Redesigning a minibinder against an archaeal PUA-like domain

The target is the RNA-binding PUA-like domain-containing protein annotated as an rRNA small subunit methyltransferase F, from a Candidatus Woesearchaeota archaeon. The sequence used may be one domain of it. PUA domains are compact folds best known for binding RNA.

Target sequence: MIIKNAEVLNSKKIKQILKILQNQWGYPEKFDYGFLQKENDIFLVTKDIDKIDLNEVNVNSLGLYFGELRHEQLRLSIEGSQIIGKKASKNVISLNDEQLQQWLKGDNITLTTSAENNSFVLIKNNKDFFGCGRIKDGLLLNFVPKSRRMSISRI

The binder is a 90-residue minibinder, numbered from its first residue, as the target is.

Starting binder sequence: SERYRALYERVYEVARVFHRAQGGQLDTDGRLELHARLMALGAALPPSLTFEITNILPVETGTLYVNVAVLDRATKEILDKEVIRIRPDD

Folding the sequences together gives this model.
């Protein structure tokens, strides 16, 4: 099935995304980039994307998968978390190397954290970021999509 | 897999050259540019196939990981996946 309803987001909708990033992760900056939205999927693109017929191209060919937007909440991809996490001021969870291996395979992680229950969190190992999850009753739920999970023998 | 080696070797070479030209580091602009360069490689595939670059992941050690998925163009079924590693001195 071809999904044709991709949209280049205007400045108002970009501002809404930036507000969500500030609320969820304390991200302070404005972007000098564009966003495409196809259904709930958000892609980061150059601001020069205006003239492409989006019904004829796969949006993954135009930019970086940024994350999923549902109910005014963002679940960032690994690439999105690398972009946002460097300047995030809250809701960041550090994993050790063994937990990171579990995480990158798609597993949920049992852990103790000061992060509030039900909060959306970014996943950090050392200085690098590896996606997004949600804290639920002592469990870190893994939001990395199955198609984007990776097997890394070393980082 | 070995079946798509030609694509994976081309992805490696493009990413390696670009990564080195960027001093072994990629910011957001670099990720966007590399992604565009890699997607231009699609002309090398048979018409029944396509591919996606599903991650461009520079890490603190200077290594760059590029994830590639090969898909059936009609069905969108993932036929193969590969994680391509570019070391800082490659």
């Amino acid at each position: 099935m071809i999904i044709k309803n991709a949209e280049v987001l205007n400045s108002k909708k970009i501002k809404q995304i930036l507000k969500i990033l500030q609320n969820q992760w304390g991200y302070p900056e404005k972007f000098d980039y564009g966003f495409l939205q196809k259904e709930n999927d958000i892609f980061l693109v150059t601001k020069d994307i205006d003239k492409i017929d989006l019904n004829e191209v796969n949006v993954n060919s135009l930019g970086l998968y940024f994350g999923e937007l549902r109910h005014e909440q963002l679940r960032l991809s690994i690439e999105g978390s690398q972009i946002i996490g460097k300047k995030a001021s809250k809701n960041v969870i550090s994993l050790n190397d063994e937990q990171l291996q579990q995480w990158l395979k798609g597993d949920n992680i049992t852990l103790t954290t000061s992060a509030e229950n039900n909060s959306f969190v970014l996943i950090k190992n050392n200085k690098d970021f590896f996606g997004c999850g949600r804290i639920k009753d002592g469990l870190l739920l893994n939001f990395v999509p199955k198609s984007r999970r990776m097997s890394i023998s070393r980082i | 897999s070995e079946r798509y080696r030609a694509l994976y070797e081309r992805v490696y070479e493009v990413a390696r050259v670009f990564h080195r030209a960027q001093g072994g580091q990629l910011d957001t602009d670099g990720r966007l540019e590399l992604h565009a360069r890699l997607m231009a490689l699609g002309a090398a595939l048979p018409p029944s196939l396509t591919f996606e670059i599903t991650n461009i992941l520079p890490v603190e050690t200077g290594t760059l990981y590029v994830n590639v998925a090969v898909l059936d163009r009609a069905t969108k079924e993932i036929l193969d996946k590969e994680v391509i590693r570019i070391r800082p001195d490659d």

The site on the target has three neighbouring parts. The first is largely greasy, with Tyr33, Leu44, Val45 and Leu64, edged by the polar Asn60 and Ser61 and by Gly63. The second is mixed: Ile78, Glu79, Gln82 and Phe130 lie near the charged Lys86, Lys127 and Asp128. The third is the stretch from Lys146 to Ile155, which includes Arg148, Met150 and Ile152.

The starting binder meets the first part with helix 2, through Thr28, Asp29, Arg31, Leu32, His35 and Met39. Strand 1 and the loop after it, residues 52 to 61, cover the middle, while Tyr65, Asn67, Ile78 and Val83 reach the third part. The structures are computed models, and the direction of every binding change is likewise a computer prediction that no experiment has confirmed.

Binding with Leu32Arg + Pro58Tyr + Glu60Ile is predicted to worsen by a wide margin, so the starting binder remains the working design. Leu32, on helix 2, sits against target Tyr33, Leu44, Val45 and Leu64. In the loop, Pro58 makes slight contact with Gln82 and Asp128, and the backbone of Glu60 hydrogen-bonds to Asp128. The model gives no reliable placement for the variant, so its new contacts can't be read. Putting a charged arginine into a greasy patch may be part of the problem, but the three mutations are not separated.

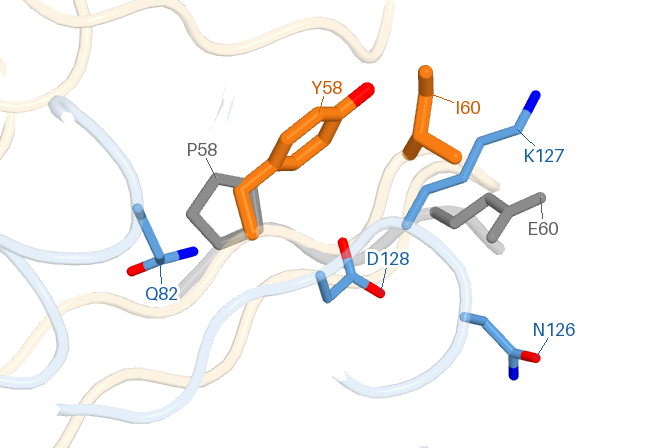
Gray marks the old side chains, orange the new ones and blue the target's residues: Pro58Tyr and Glu60Ile near Gln82, Asn126, Lys127 and Asp128, with the variant laid onto the earlier design's pose. In every panel, a dashed line is a polar contact in that particular model; the discussion ignores those that don't recur across predictions.

The Tyr65Arg variant should bind the target far less tightly than the working design, which stays unchanged. Tyr65 is on strand 2, where it rests against target Ile152 and its side chain hydrogen-bonds to the backbone of Arg154. Arg65 hydrogen-bonds to the backbone of both Arg154 and Ile155, yet the prediction still falls. The likely cost is the lost aromatic ring, which no longer covers Ile152.

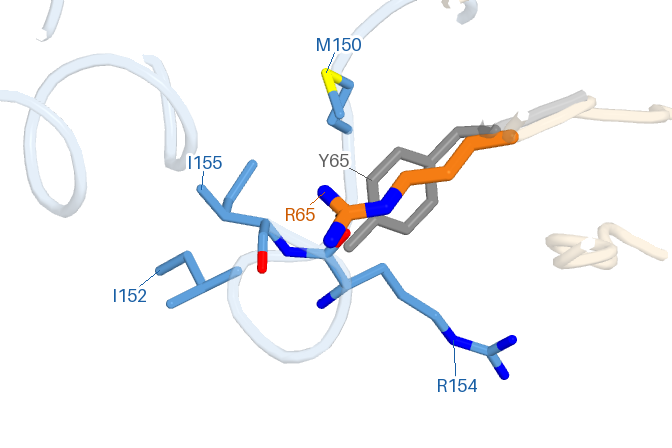
Tyr65Arg, with target residues Met150, Ile152, Arg154 and Ile155.

Per the model, His35Thr probably impairs recognition of the target severely, and it is not carried forward. His35 lies on helix 2. Its side chain hydrogen-bonds to the backbone of target Asn60 and Gly63 and also rests against Gly63 and Leu64. No dependable pose emerges for the variant. Threonine is shorter than histidine, so it probably can't make the same set of contacts.

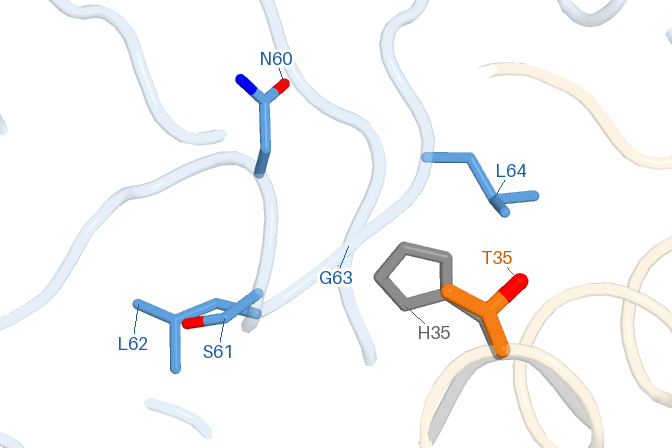
His35Thr, with target residues Asn60, Ser61, Leu62, Gly63 and Leu64, the variant laid onto the earlier design's pose.

Predicted binding after Asn55His is about on par with that of the working design, which is kept. Asn55, on strand 1, only grazes target Ile78, Glu79 and Met150. His55 reaches further: it hydrogen-bonds to Glu79 and to the backbone of Arg148, and lies against Ile78 and Met150. Meanwhile His35 loses its hydrogen bond to Gly63, and Thr54 and Val83 each lose a contact. These losses may offset the local gains.

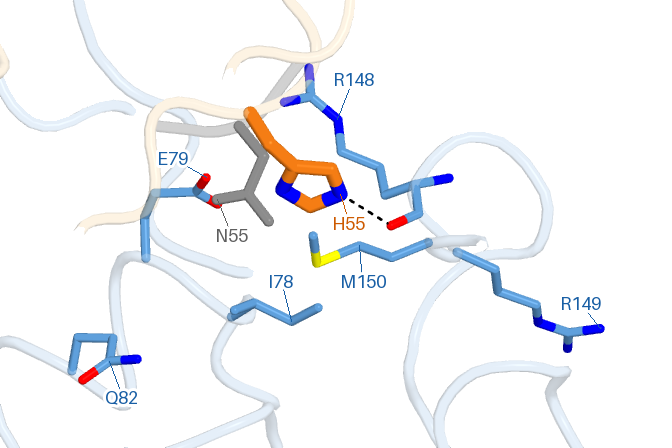
Asn55His, with target residues Ile78, Glu79, Gln82, Arg148, Arg149 and Met150.

Binding with Thr28Gln is predicted to worsen greatly, and the working design stands. Thr28, on helix 2, sits against the ring of target Tyr33. In the variant the whole binder adopts a different pose, leaving Gln28 with only a slight touch on Ile152. Glutamine is larger than threonine, and the space beside Tyr33 may not admit it.

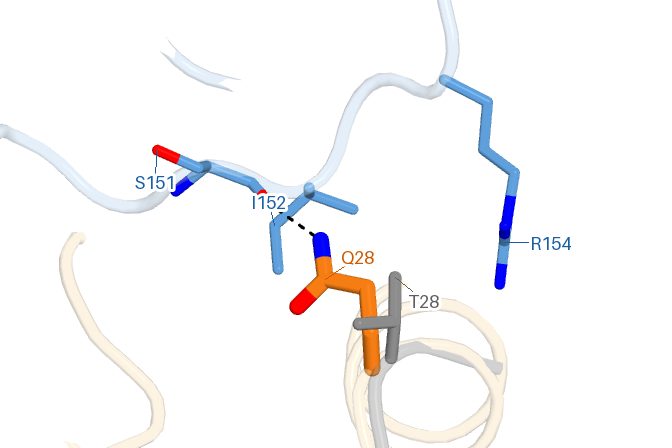
Thr28Gln, with target residues Ser151, Ile152 and Arg154, the old binder laid onto the new pose.

The Leu57Ile variant should bind the target about as well as the working design, and it is not adopted. Leu57 is in the loop after strand 1, against target Ile78, Gln82, Phe130 and Met150. Ile57 keeps all of these except Phe130 and adds Glu79. That near-match is unsurprising, since the two side chains are similar in size and equally greasy.

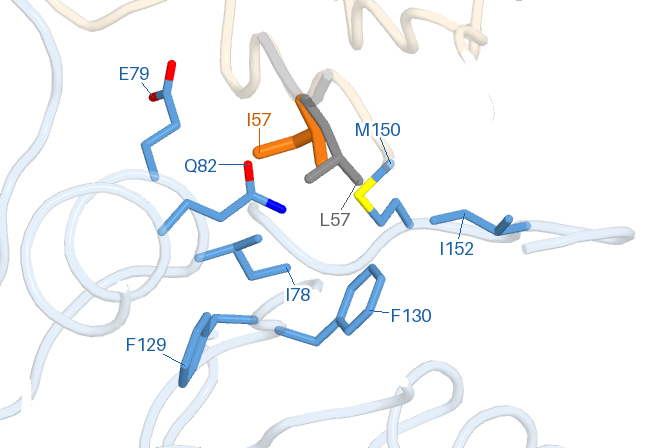
Leu57Ile, with target residues Ile78, Glu79, Gln82, Phe129, Phe130, Met150 and Ile152.

Per the model, Thr28Tyr probably impairs recognition of the target by a large amount, so threonine stays at 28. This mutation would set a second aromatic ring near target Tyr33, but the variant has no trustworthy pose in which to see one. Excess size is again a plausible reason, as tyrosine is much bulkier than threonine.

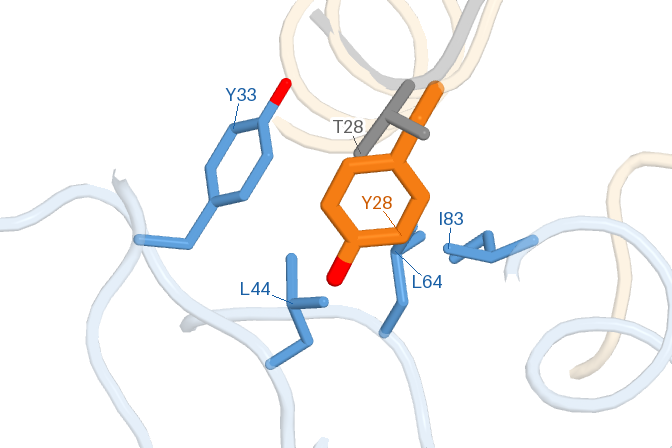
Thr28Tyr, with target residues Tyr33, Leu44, Leu64 and Ile83, the variant laid onto the earlier design's pose.

Predicted binding after Thr28Lys is far worse than that of the working design, which is retained. The contact between Thr28 and target Tyr33 disappears, the binder takes up a different pose, and Lys28 has no lasting contact with the target. Lysine is also longer than threonine, so the size explanation still fits.

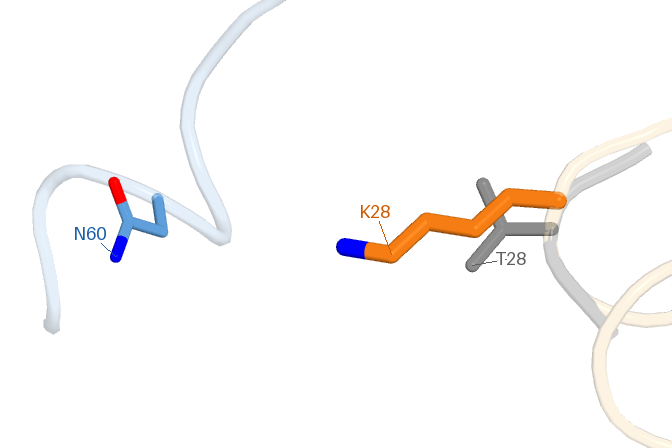
Thr28Lys, with target residue Asn60, the old binder laid onto the new pose.

Binding with Arg87Gln is predicted to hold at about the same level, and the working design is unchanged. Residue 87 is in the loop near the binder's C-terminus. Neither arginine nor glutamine keeps a steady contact with the target there, which fits the small effect.

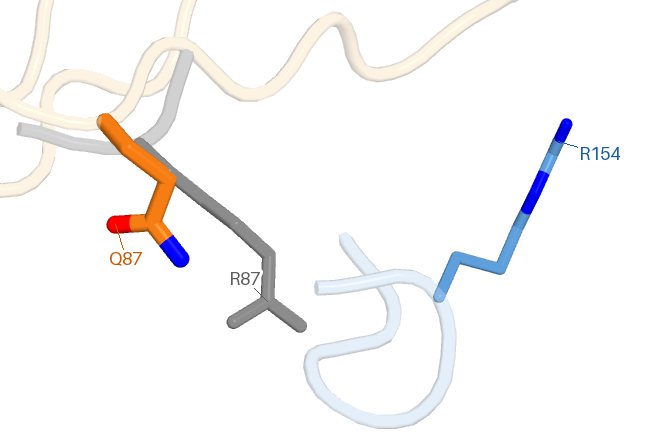
Arg87Gln, with target residue Arg154.

The Asn55Gln + Val59Glu + Val83Thr variant should bind the target more tightly than the working design, and it takes over that role. On strand 1, the side chain of Gln55 hydrogen-bonds to the backbone of target Arg148, where Asn55 had only grazed the surface. In the loop, Val59 had rested against Asp128 and Ile155; Glu59 stays by Asp128, although both are negative. On strand 3, Val83 had touched Met150, whereas Thr83 only brushes Ser151. The Gln55 contact looks favorable, but nothing here isolates it, and the other two exchanges don't obviously explain a gain.

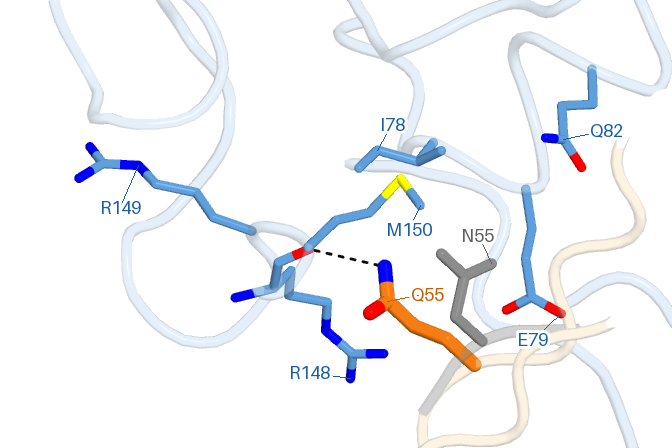
Asn55Gln, with target residues Ile78, Glu79, Gln82, Arg148, Arg149 and Met150.

Per the model, Thr54Lys + Ile56Asn + Leu57Glu probably impairs recognition of the target strongly, and none of it is carried forward. In the working design, the backbones of Thr54 and Ile56 hydrogen-bond to target Arg148 and Glu79, and Leu57 lies against Ile78, Glu79 and Met150. The variant's pose is too uncertain to show what replaces them. A negative glutamate in Leu57's place, among greasy residues and near Glu79, is a reasonable suspect, though the mutations were made together.

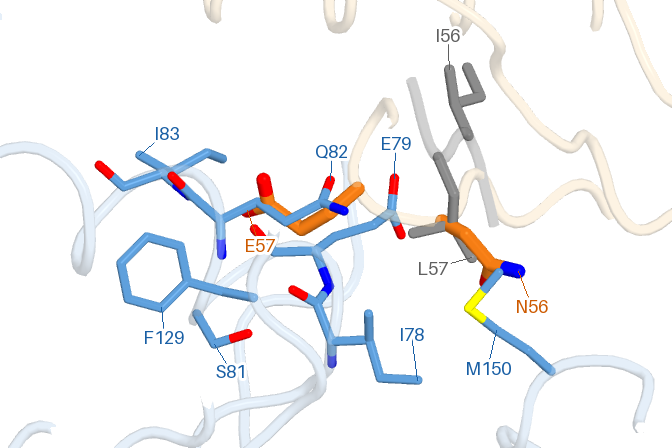
Ile56Asn and Leu57Glu, with target residues Ile78, Glu79, Ser81, Gln82, Ile83, Phe129 and Met150, the variant laid onto the earlier design's pose.

Predicted binding after Gln55Asp is plainly worse than that of the working design, so Gln55 is kept. The hydrogen bond from Gln55 to the backbone of target Arg148 is gone. Asp55 instead sits near Glu79, and the repulsion between two negative charges probably accounts for the drop.

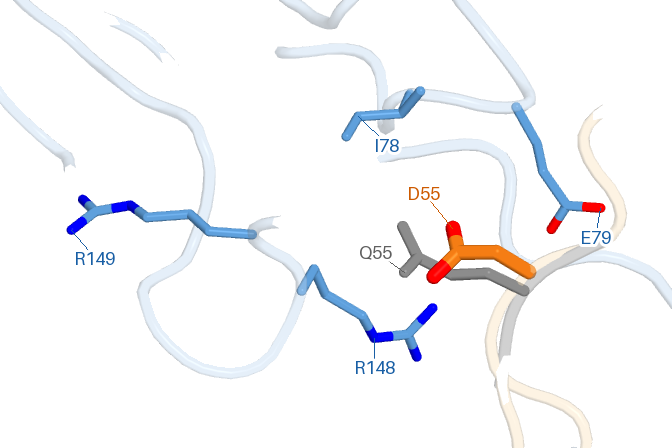
Gln55Asp, with target residues Ile78, Glu79, Arg148 and Arg149.

Binding with Tyr65Leu is predicted to worsen sharply, and the working design keeps its tyrosine. Tyr65 now rests against target Met150 and Arg154; Leu65 holds on to Met150 alone. The pose shifts, and Arg31 loses a hydrogen bond to Gln82. Leucine is greasy but has no aromatic ring, and the loss of that ring is common to both replacements at this position.

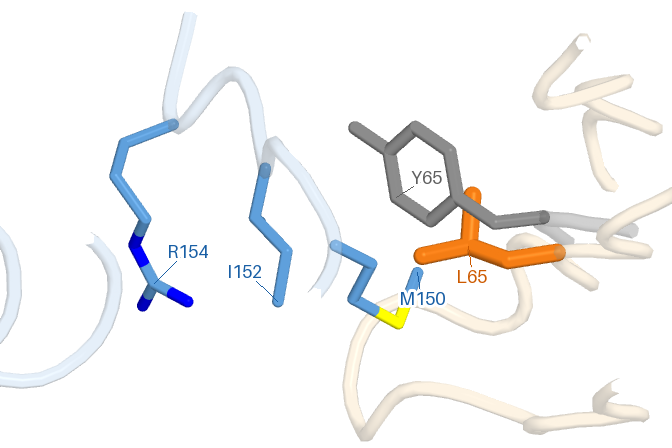
Tyr65Leu, with target residues Met150, Ile152 and Arg154.

The Asn67Ile variant should bind the target more tightly than the working design, and it becomes the new one. Residue 67 is on strand 2, and Asn67 has no steady contact in the current pose. Ile67 rests against target Met150, a natural match of two greasy side chains. The pose shifts as well: Glu52 leaves Asn60 to form a salt bridge with Arg148 and a hydrogen bond to Ser147, and the backbone of Ile53 takes over from that of Thr54 in hydrogen-bonding to Arg148.

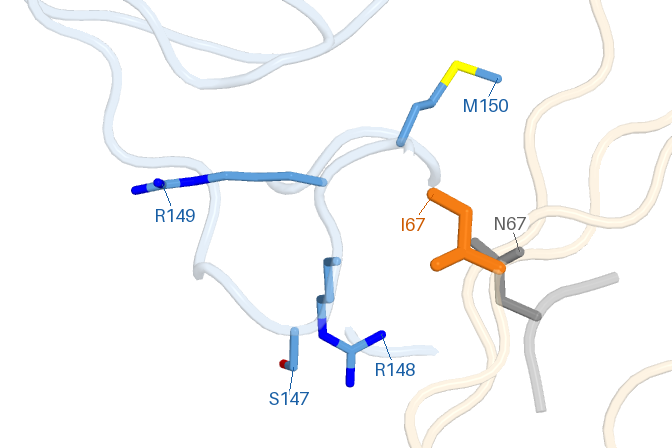
Asn67Ile, with target residues Ser147, Arg148, Arg149 and Met150.

Per the model, Leu57Tyr + Glu59Tyr + Glu82Met probably impairs recognition of the target badly, and the working design is kept. Tyr57 lies against target Ile78 and Gln82, and Tyr59 against Asp128 and Phe130. In exchange, the salt bridge from Glu59 to Lys86 is lost, as is the one from Glu52 to Arg148. On strand 3, residue 82 has little contact either way. Losing two charge pairs is a likely cost, but no single mutation can be blamed.

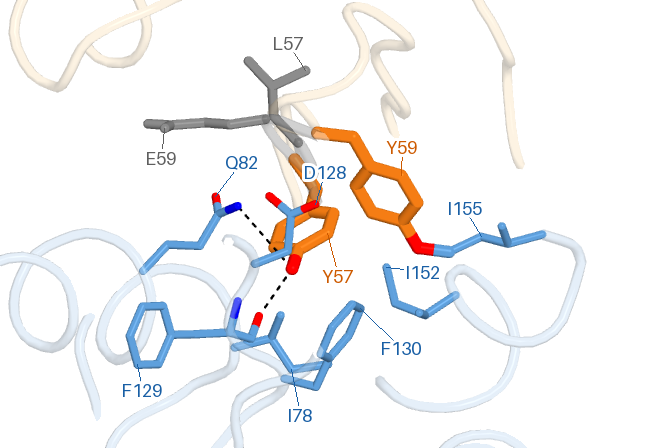
Leu57Tyr and Glu59Tyr, with target residues Ile78, Gln82, Asp128, Phe129, Phe130, Ile152 and Ile155.

Predicted binding after Lys76Gly is about on par with that of the working design, which is not replaced. Residue 76 is in a loop and has no steady target contact as lysine or as glycine. Tyr65 no longer rests against target Ile152, but the prediction hardly changes.

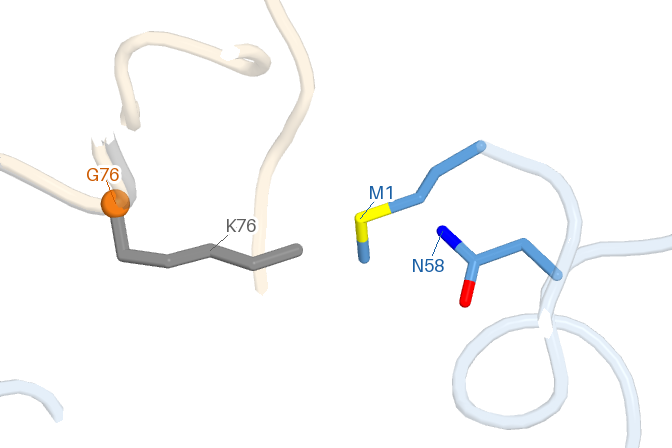
Lys76Gly, with target residues Met1 and Asn58.

The best design overall is therefore the starting binder with Asn55Gln, Val59Glu, Val83Thr and Asn67Ile. It is predicted to bind far better than the start.

Best binder sequence: SERYRALYERVYEVARVFHRAQGGQLDTDGRLELHARLMALGAALPPSLTFEITQILPEETGTLYVIVAVLDRATKEILDKETIRIRPDD

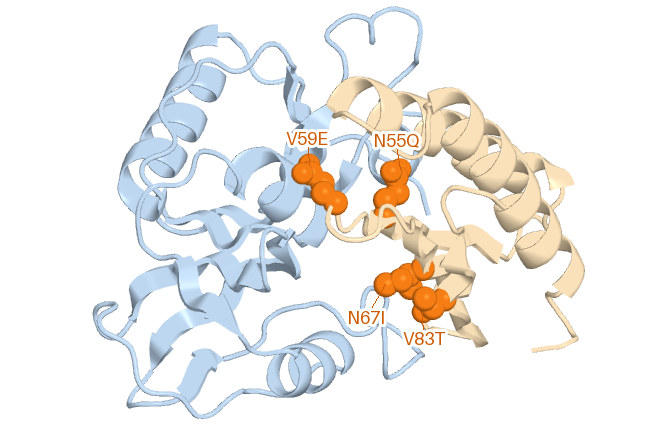
The whole complex, target pale blue and binder pale orange, with the side chains that differ from the starting binder shown as orange spheres.

What does this target want from a binder? On helix 2, the predictions favor a small residue at 28 beside target Tyr33, since glutamine, tyrosine and lysine all fare far worse. They favor histidine at 35, where threonine fails. Leu32 suits the greasy patch around Leu64, and arginine there is best avoided, though it was tried only alongside other changes.

In the middle, position 55 favors a neutral polar side chain that can reach the backbone of Arg148; a negative one near Glu79 is predicted to hurt. Position 57 accepts leucine or isoleucine, while glutamate and tyrosine appear only in combinations that do badly. Glu59 can pair with Lys86, but its own contribution is unproven, as is that of Thr83.

Facing the Arg148 to Ile155 stretch, the predictions favor an aromatic residue at 65, where only tyrosine has held up, and a greasy one at 67 against Met150. Positions 76 and 87 matter little in the one change tried at each.